Client: The target is a glutaredoxin from Pseudomonadota, a small redox protein. The site is the surface around its pair of active-site cysteines, and the binder is a nanobody.

Target sequence: MQNVVIYTTRFCPYCVRAKQLLDSKGVAYRERPVDNNPGLRAEMAAKAGRRSVPQIWIGDKYVGGCDDLMALERAGQLDKLLKAAESVEN

Starting nanobody: QLQLVESGGGLVQAGGSMRLSCAASGFTDIAVMGWHRQAPGKQRELVAKIARDETEYDDSVKGRFTISRDNTKNTVYLQMNSLKVEDTAVYYCAAEVARGRSLEEYWGQGTQVTVSS

The two are predicted to dock like this:
């Protein structure tokens, strides 16, 4: 069960980079494109406090953008967060 | 000092053509440029956008509108052919600018396009 969400726009290189890192971890994330969906973009902005993309959640944790995801990887914390987000039931 | 300046809007007969231009100044890292429109009583919606060599169009304008970009001038163009009354809207230039490995949006003031029958 997947609880990783990424908000993106088309042609966003930092969105691609973030997705590549998640793909390298074998994560089945939910991508939410906001290009032509102003309601969804407003929802993202309200939750993130920012209008920029990408915006990423792992489980209940707001990660932030591409730089924040990469920082978790550099700190050796990303794998642990991803495993915790895959924990379900019971 | 950061500016998006649109030009080319106005009144046109249905079936006619119009070309919009938008020049960006003061920006250093524009990844994407594009056009959005807002018809009366509706939300602003994407018309077309262009990255380096890739384009995307709303289905309602495919085959009629062409977006192009001059990266040396940071200028985007929208050629609008076979215009319909439903294309009447305020057209906004947009730029997506790289900031700390994220994209931020910037908007022009908009230009009115009115298509009369």
């Amino acid at each position: 069960m997947q609880n990783v969400v990424i908000y993106t726009t088309r042609f966003c290189p930092y969105c691609v980079r973030a997705k590549q890192l998640l793909d390298s971890k074998g994560v089945a994330y939910r991508e939410r494109p906001v290009d032509n969906n102003p309601g969804l973009r407003a929802e993202m902005a309200a939750k993130a406090g920012r209008r920029s993309v990408p915006q990423i959640w792992i489980g209940d944790k707001y990660v932030g953008g591409c730089d924040d995801l990469m920082a978790l990887e550099r700190a050796g914390q990303l794998d642990k967060l991803l495993k915790a987000a895959e924990s379900v039931e019971n | 000092q950061l500016q998006l300046v649109e030009s080319g809007g106005g009144l046109v007969q249905a079936g006619g053509s119009m070309r919009l231009s938008c020049a960006a100044s003061g920006f250093t890292d524009i990844a994407v440029m594009g056009w959005h429109r807002q018809a009366p009583g509706k939300q602003r919606e994407l018309v077309a956008k262009i990255a380096r060599d890739e384009t995307e169009y709303d289905d309602s304008v495919k085959g009629r509108f062409t977006i192009s970009r001059d990266n040396t001038k940071n200028t985007v163009y929208l050629q609008m052919n076979s215009l319909k009354v439903e294309d009447t809207a305020v057209y906004y230039c947009a730029a997506e600018v790289a900031r700390g490995r994220s994209l931020e949006e910037y908007w022009g003031q908009g230009t009115q396009v009115t298509v009369s029958s």

Consultant: Every structure and binding outcome here is a prediction from a modelled interface, not a measurement. Numbering runs sequentially along each chain, without an antibody scheme.

At the start, the binder's CDR1 and CDR2 gather around target Phe11, while CDR3 lies against target Cys12 and Tyr14 and pairs with nearby charges. Each round makes a replacement in the best binder so far, the reference.

Client: Might Glu96 to Tyr be expected to weaken binding?

Consultant: Yes, poorer binding is expected. This CDR3 glutamate hydrogen-bonds to target Thr9, and a bulky ring may be unable to take its place. The variant cannot be placed reliably, so its contacts are unknown. Glu96 stays.

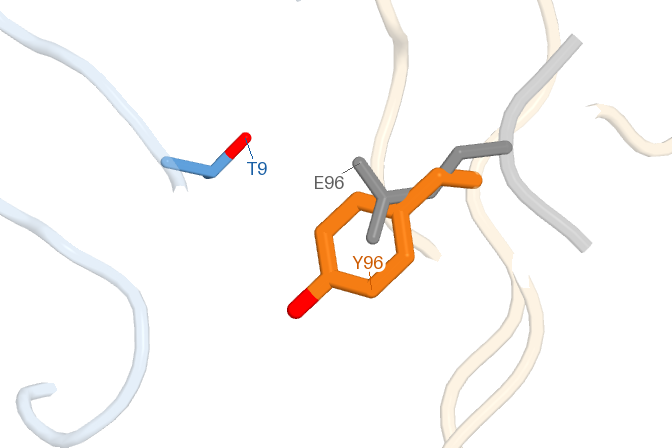
Glu96 to Tyr beside target Thr9, with the old side chain gray, the new one orange and the target blue. Here and below, any dashes link polar atoms that lie close in one sampled model; some don't hold up in repeat predictions, and the text doesn't count them.

Client: Does Leu103 to Ile make a better binder?

Consultant: No, a worse one is predicted. Leu103, in CDR3, rests against target Cys12 and Tyr14, and its backbone hydrogen-bonds to that of target Val53. Isoleucine branches closer to the backbone and may disturb this fit, though there is no dependable structure to confirm that.

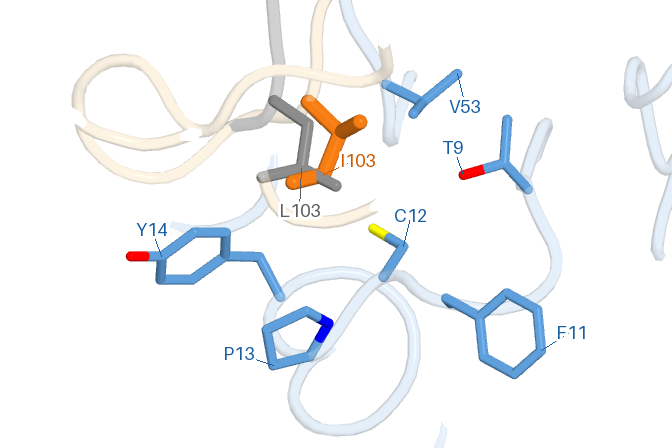
Leu103 to Ile among target Thr9, Phe11, Cys12, Pro13, Tyr14 and Val53.

Client: Would Leu103 to Tyr be expected to bind less well than the reference?

Consultant: Yes, weaker binding is predicted. The binder's position becomes uncertain, perhaps because the ring is too large for the space by target Cys12 and Tyr14. Leucine is kept.

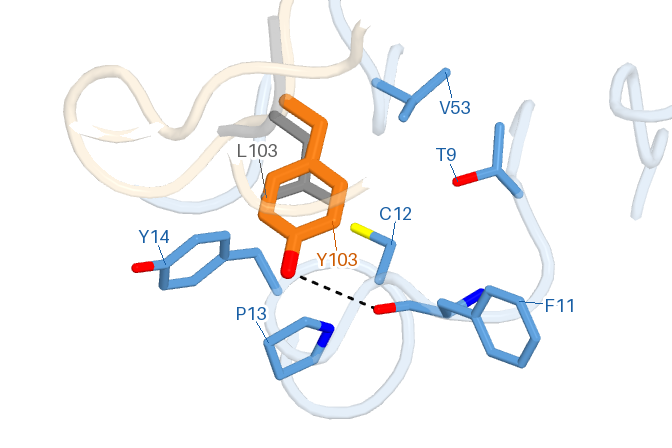
Leu103 to Tyr near target Cys12, Tyr14 and Val53.

Client: If we introduce Glu104 to Tyr, should we expect improvement?

Consultant: No, expect no meaningful change. This CDR3 glutamate only grazes target Ser52. Tyrosine settles against that serine, but the extra contact seems to add little, and the reference stands.

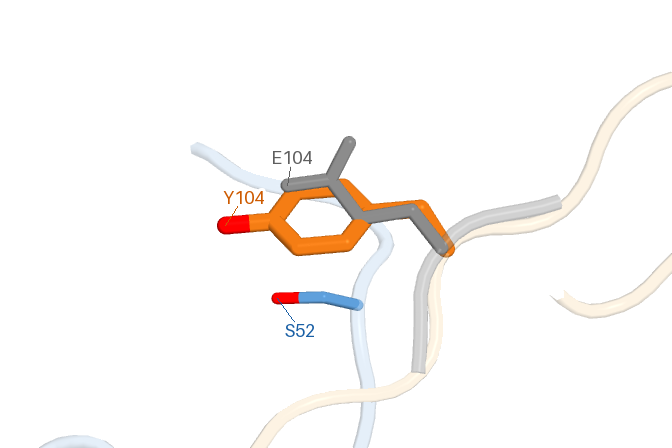
Glu104 to Tyr beside target Ser52.

Client: Is Arg101 to Leu predicted to improve on the reference?

Consultant: Yes, it is predicted to bind better and becomes the reference. In CDR3, Arg101 lies against target Tyr14 and forms a salt bridge with target Asp67, but sits near the target's positive Arg17. Leucine still touches Tyr14 and Asp67 and adds target Cys66. Less repulsion and more nonpolar packing plausibly outweigh losing both the bridge and a hydrogen bond from binder Lys49 to the backbone of target Arg10.

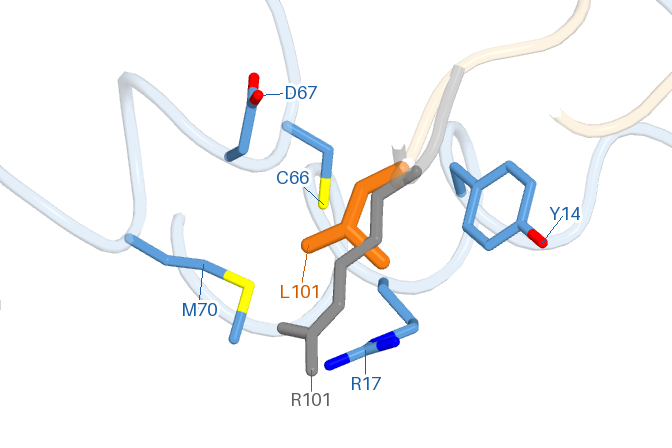
Arg101 to Leu among target Tyr14, Arg17, Cys66, Asp67 and Met70.

Client: Might the Leu103 to Arg variant bind more poorly?

Consultant: Yes, far poorer binding is expected, and no reliable arrangement emerges. A long, charged side chain probably cannot reproduce leucine's nonpolar fit against target Cys12 and Tyr14.

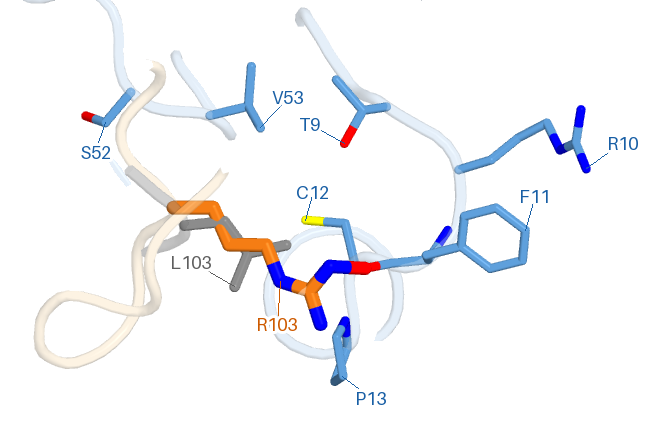
Leu103 to Arg near target Arg10, Phe11, Cys12, Ser52 and Val53.

Client: Does Glu105 to Gln improve the binder?

Consultant: No, predicted binding is worse. Glu105, in CDR3, forms salt bridges with target Arg41 and Arg51. Glutamine still touches Arg41 but loses both bridges, which suggests that the charge matters. Binder Lys49 regains its hydrogen bond and binder Glu104 gains contact with target Ser52, but these do not make up the difference.

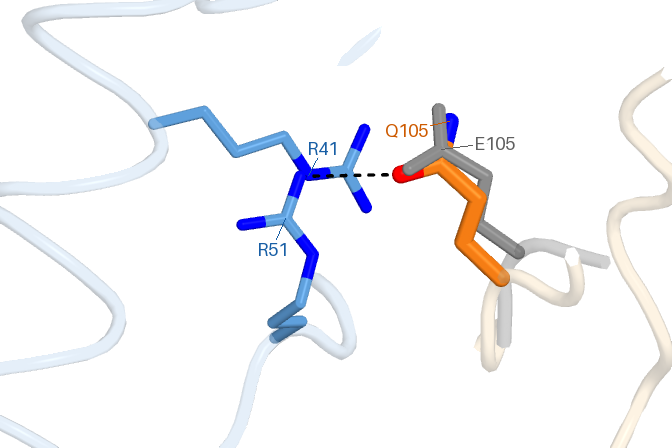
Glu105 to Gln with target Arg41 and Arg51.

Client: Would Val32 to Phe be expected to bind less well than the reference?

Consultant: Yes, much weaker binding is predicted. This small CDR1 valine sits against target Phe11. A second ring may crowd that spot, although the variant's placement is too uncertain to tell.

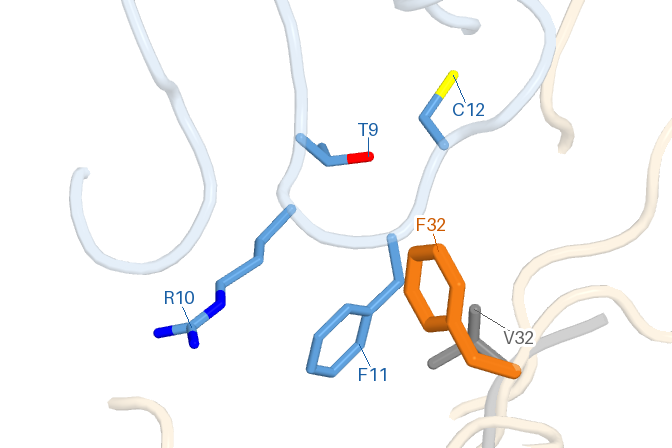
Val32 to Phe, overlaid on the reference pose, with target Thr9, Arg10, Phe11 and Cys12.

Client: With Ser102 to Gly, should we expect the binder to improve?

Consultant: No, expect a decline. This CDR3 serine only brushes target Tyr14, Ser52, Val53 and Pro54. Glycine brushes all but Ser52, and binder Lys49 recovers its hydrogen bond, so the contacts explain little. Glycine may make the loop too flexible.

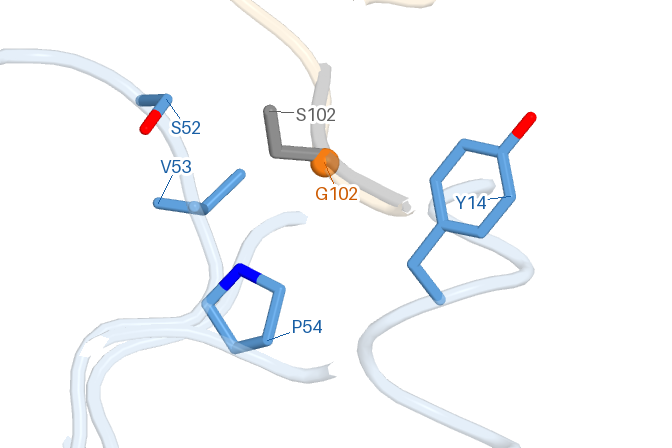
Ser102 to Gly near target Tyr14, Ser52, Val53 and Pro54.

Client: Is Glu54 to Tyr predicted to be an improvement?

Consultant: No, it is predicted to be a large step backward. Glu54, in CDR2, leans on target Phe11. Tyrosine could in principle stack there, but it yields no trustworthy complex, possibly for lack of room.

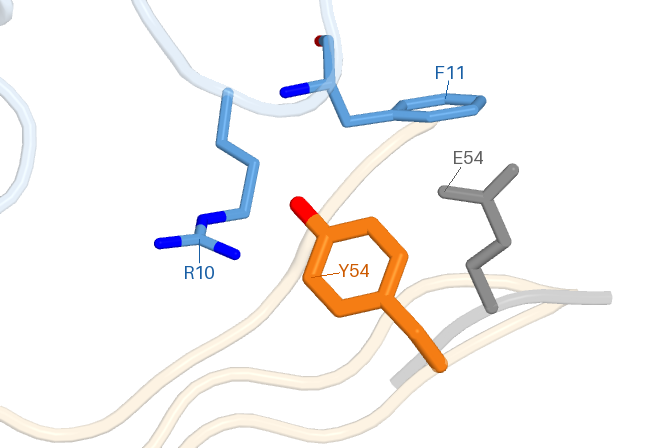
Glu54 to Tyr beside target Arg10 and Phe11.

Client: Might Gly100 to Ile weaken binding?

Consultant: Yes, far poorer binding is expected. Gly100 hardly reaches target Tyr14, and the variant has no well-defined position, so contacts offer no explanation. CDR3 may need a backbone shape that glycine allows and isoleucine resists.

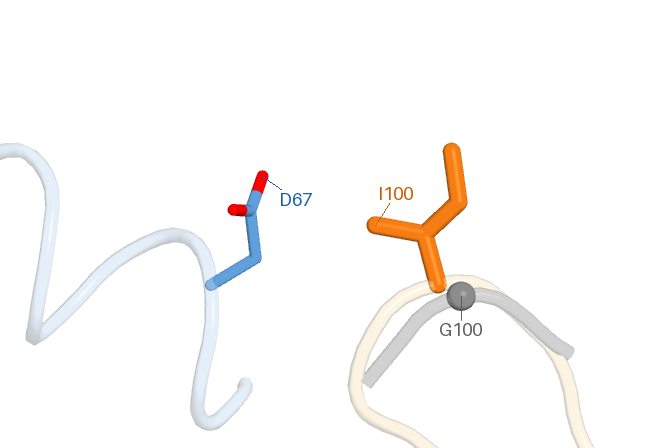
Gly100 to Ile near target Asp67.

Client: Does Glu54 to Trp make a better binder?

Consultant: No, a far worse one is predicted. Glutamate's contact with target Phe11 gives way to an unresolved arrangement. As with tyrosine, bulk may be the problem, or the lost charge may matter.

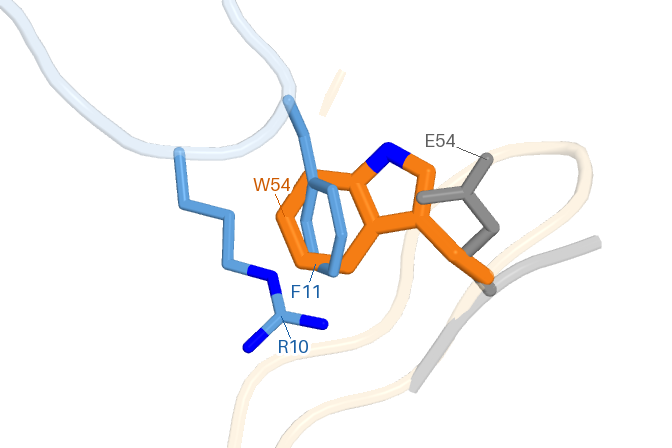
Glu54 to Trp, overlaid on the reference pose, with target Arg10 and Phe11.

Client: Now that the binder carries Leu101, would Leu103 to Ile be expected to bind less well?

Consultant: Yes, much weaker binding is predicted, again without a dependable structure. The two side chains match in size and are both nonpolar, so leucine's shape appears to be what suits target Cys12 and Tyr14.

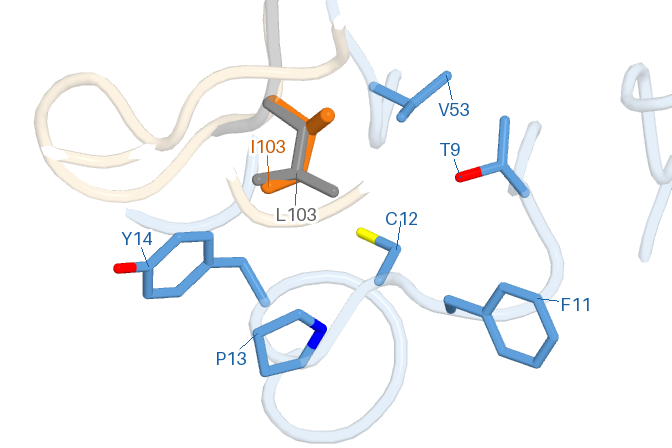
Leu103 to Ile with target Cys12, Pro13, Tyr14 and Val53.

Client: If we introduce Glu56 to Arg, should we expect a gain?

Consultant: No, expect a decline. Glu56, in CDR2, forms a salt bridge with target Arg10, though it lies near the target's negative Asp35. Arginine keeps contact with target Arg10 and Phe11, but probably turns the attraction to Arg10 into repulsion.

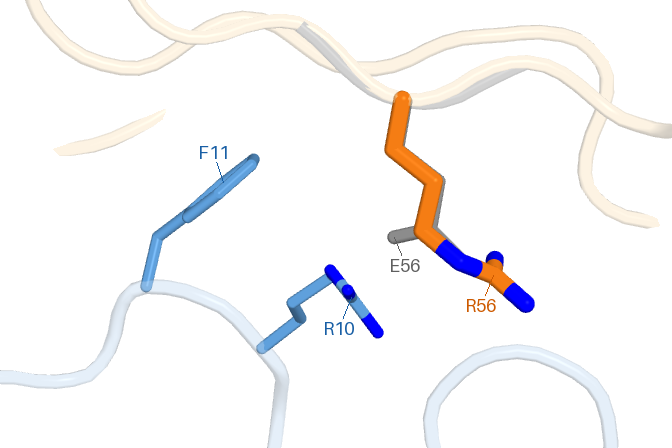
Glu56 to Arg beside target Arg10 and Phe11.

Client: Is Ala31 to Val predicted to improve on the reference?

Consultant: Yes, an improvement is predicted, and Val31 joins Leu101 in the reference. This CDR1 alanine makes no consistent contact, whereas valine reaches target Pro13. The slightly larger side chain seems to gain nonpolar packing against the proline ring.

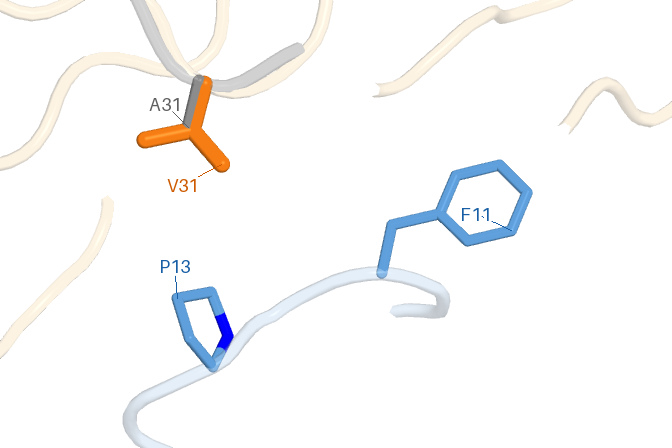
Ala31 to Val near target Phe11 and Pro13.

Client: Might the Glu56 to Tyr variant bind more poorly?

Consultant: No, it is expected to bind better, and it becomes the reference. Tyrosine gives up the salt bridge with target Arg10 but lies against both that arginine and target Phe11. An aromatic ring suits both neighbours, and removing a negative charge near target Asp35 may also help.

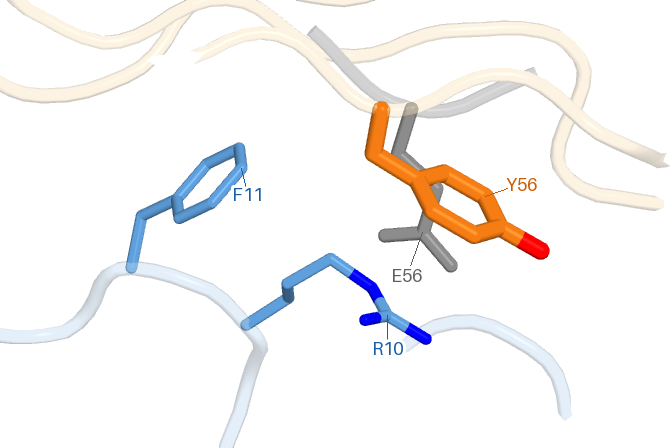
Glu56 to Tyr beside target Arg10 and Phe11.

Client: With Val31 and Tyr56 in the binder, does Glu54 to Trp make it better?

Consultant: No, predicted binding is far worse. Glu54 still touches target Phe11 in the reference, while the tryptophan variant again cannot be positioned with confidence. A large ring seems unwelcome here in either setting.

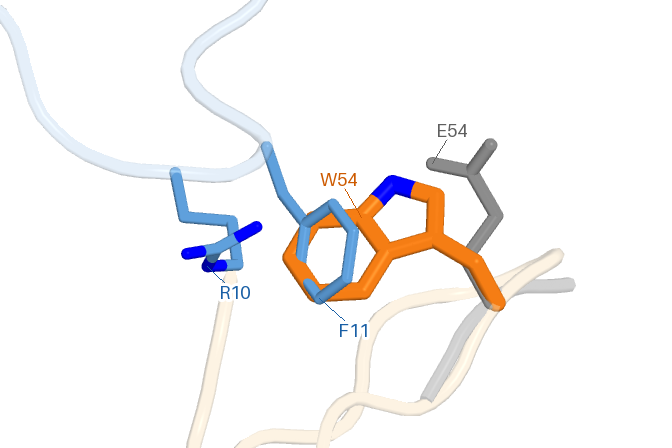
Glu54 to Trp, superimposed on the reference pose, near target Arg10 and Phe11.

Client: Would Tyr56 to Leu be expected to bind less well?

Consultant: Yes, weaker binding is predicted, so Tyr56 stays. Both side chains touch target Arg10 and Phe11, so the partners alone do not explain it. A flat aromatic face may suit them better than a branched aliphatic chain.

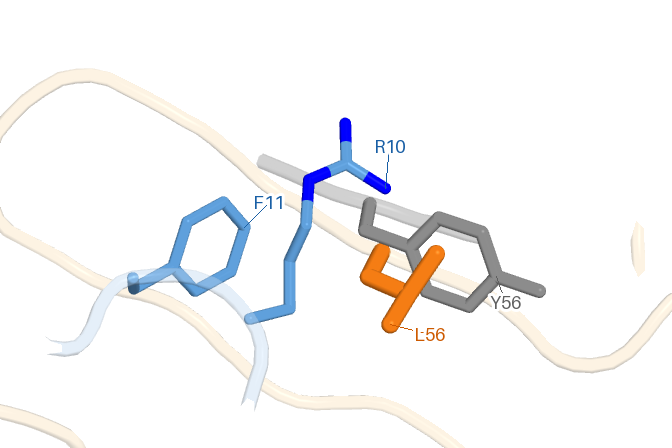
Tyr56 to Leu beside target Arg10 and Phe11.

Client: Which design is best overall?

Consultant: The one carrying Ala31 to Val, Glu56 to Tyr and Arg101 to Leu. It is predicted to bind far better than the start, and its interface is modelled with confidence.

Final nanobody: QLQLVESGGGLVQAGGSMRLSCAASGFTDIVVMGWHRQAPGKQRELVAKIARDETYYDDSVKGRFTISRDNTKNTVYLQMNSLKVEDTAVYYCAAEVARGLSLEEYWGQGTQVTVSS

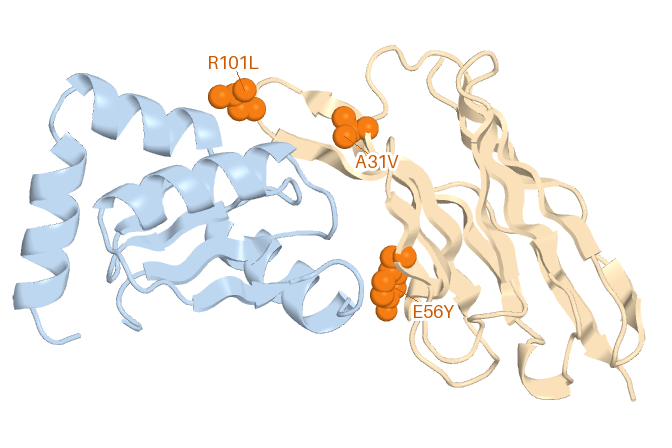
The whole final complex, with the target pale blue, the binder pale orange and the changed side chains as orange spheres.

Client: What does this target want from a binder?

Consultant: The predictions favor closely fitted packing around target Phe11 to Tyr14. On the binder, that means compact Val31 against target Pro13, small Val32 against target Phe11, and aromatic Tyr56 across target Arg10 and Phe11. In CDR3, they favor uncharged Leu101 by target Tyr14 and Cys66, and Leu103 by target Cys12, with its backbone bonded to target Val53.

They also favor keeping binder Glu96 for target Thr9 and a negative charge at binder position 105 for target Arg41 and Arg51. Salt bridges made close to a like charge, as at binder positions 56 and 101, can be worth trading for packing.

On the binder, the predictions argue against large rings at 32, 54 and 96, a positive charge at 56, and isoleucine, tyrosine or arginine at 103. They favor leaving Gly100 and Ser102 in place, even though both make only light contact.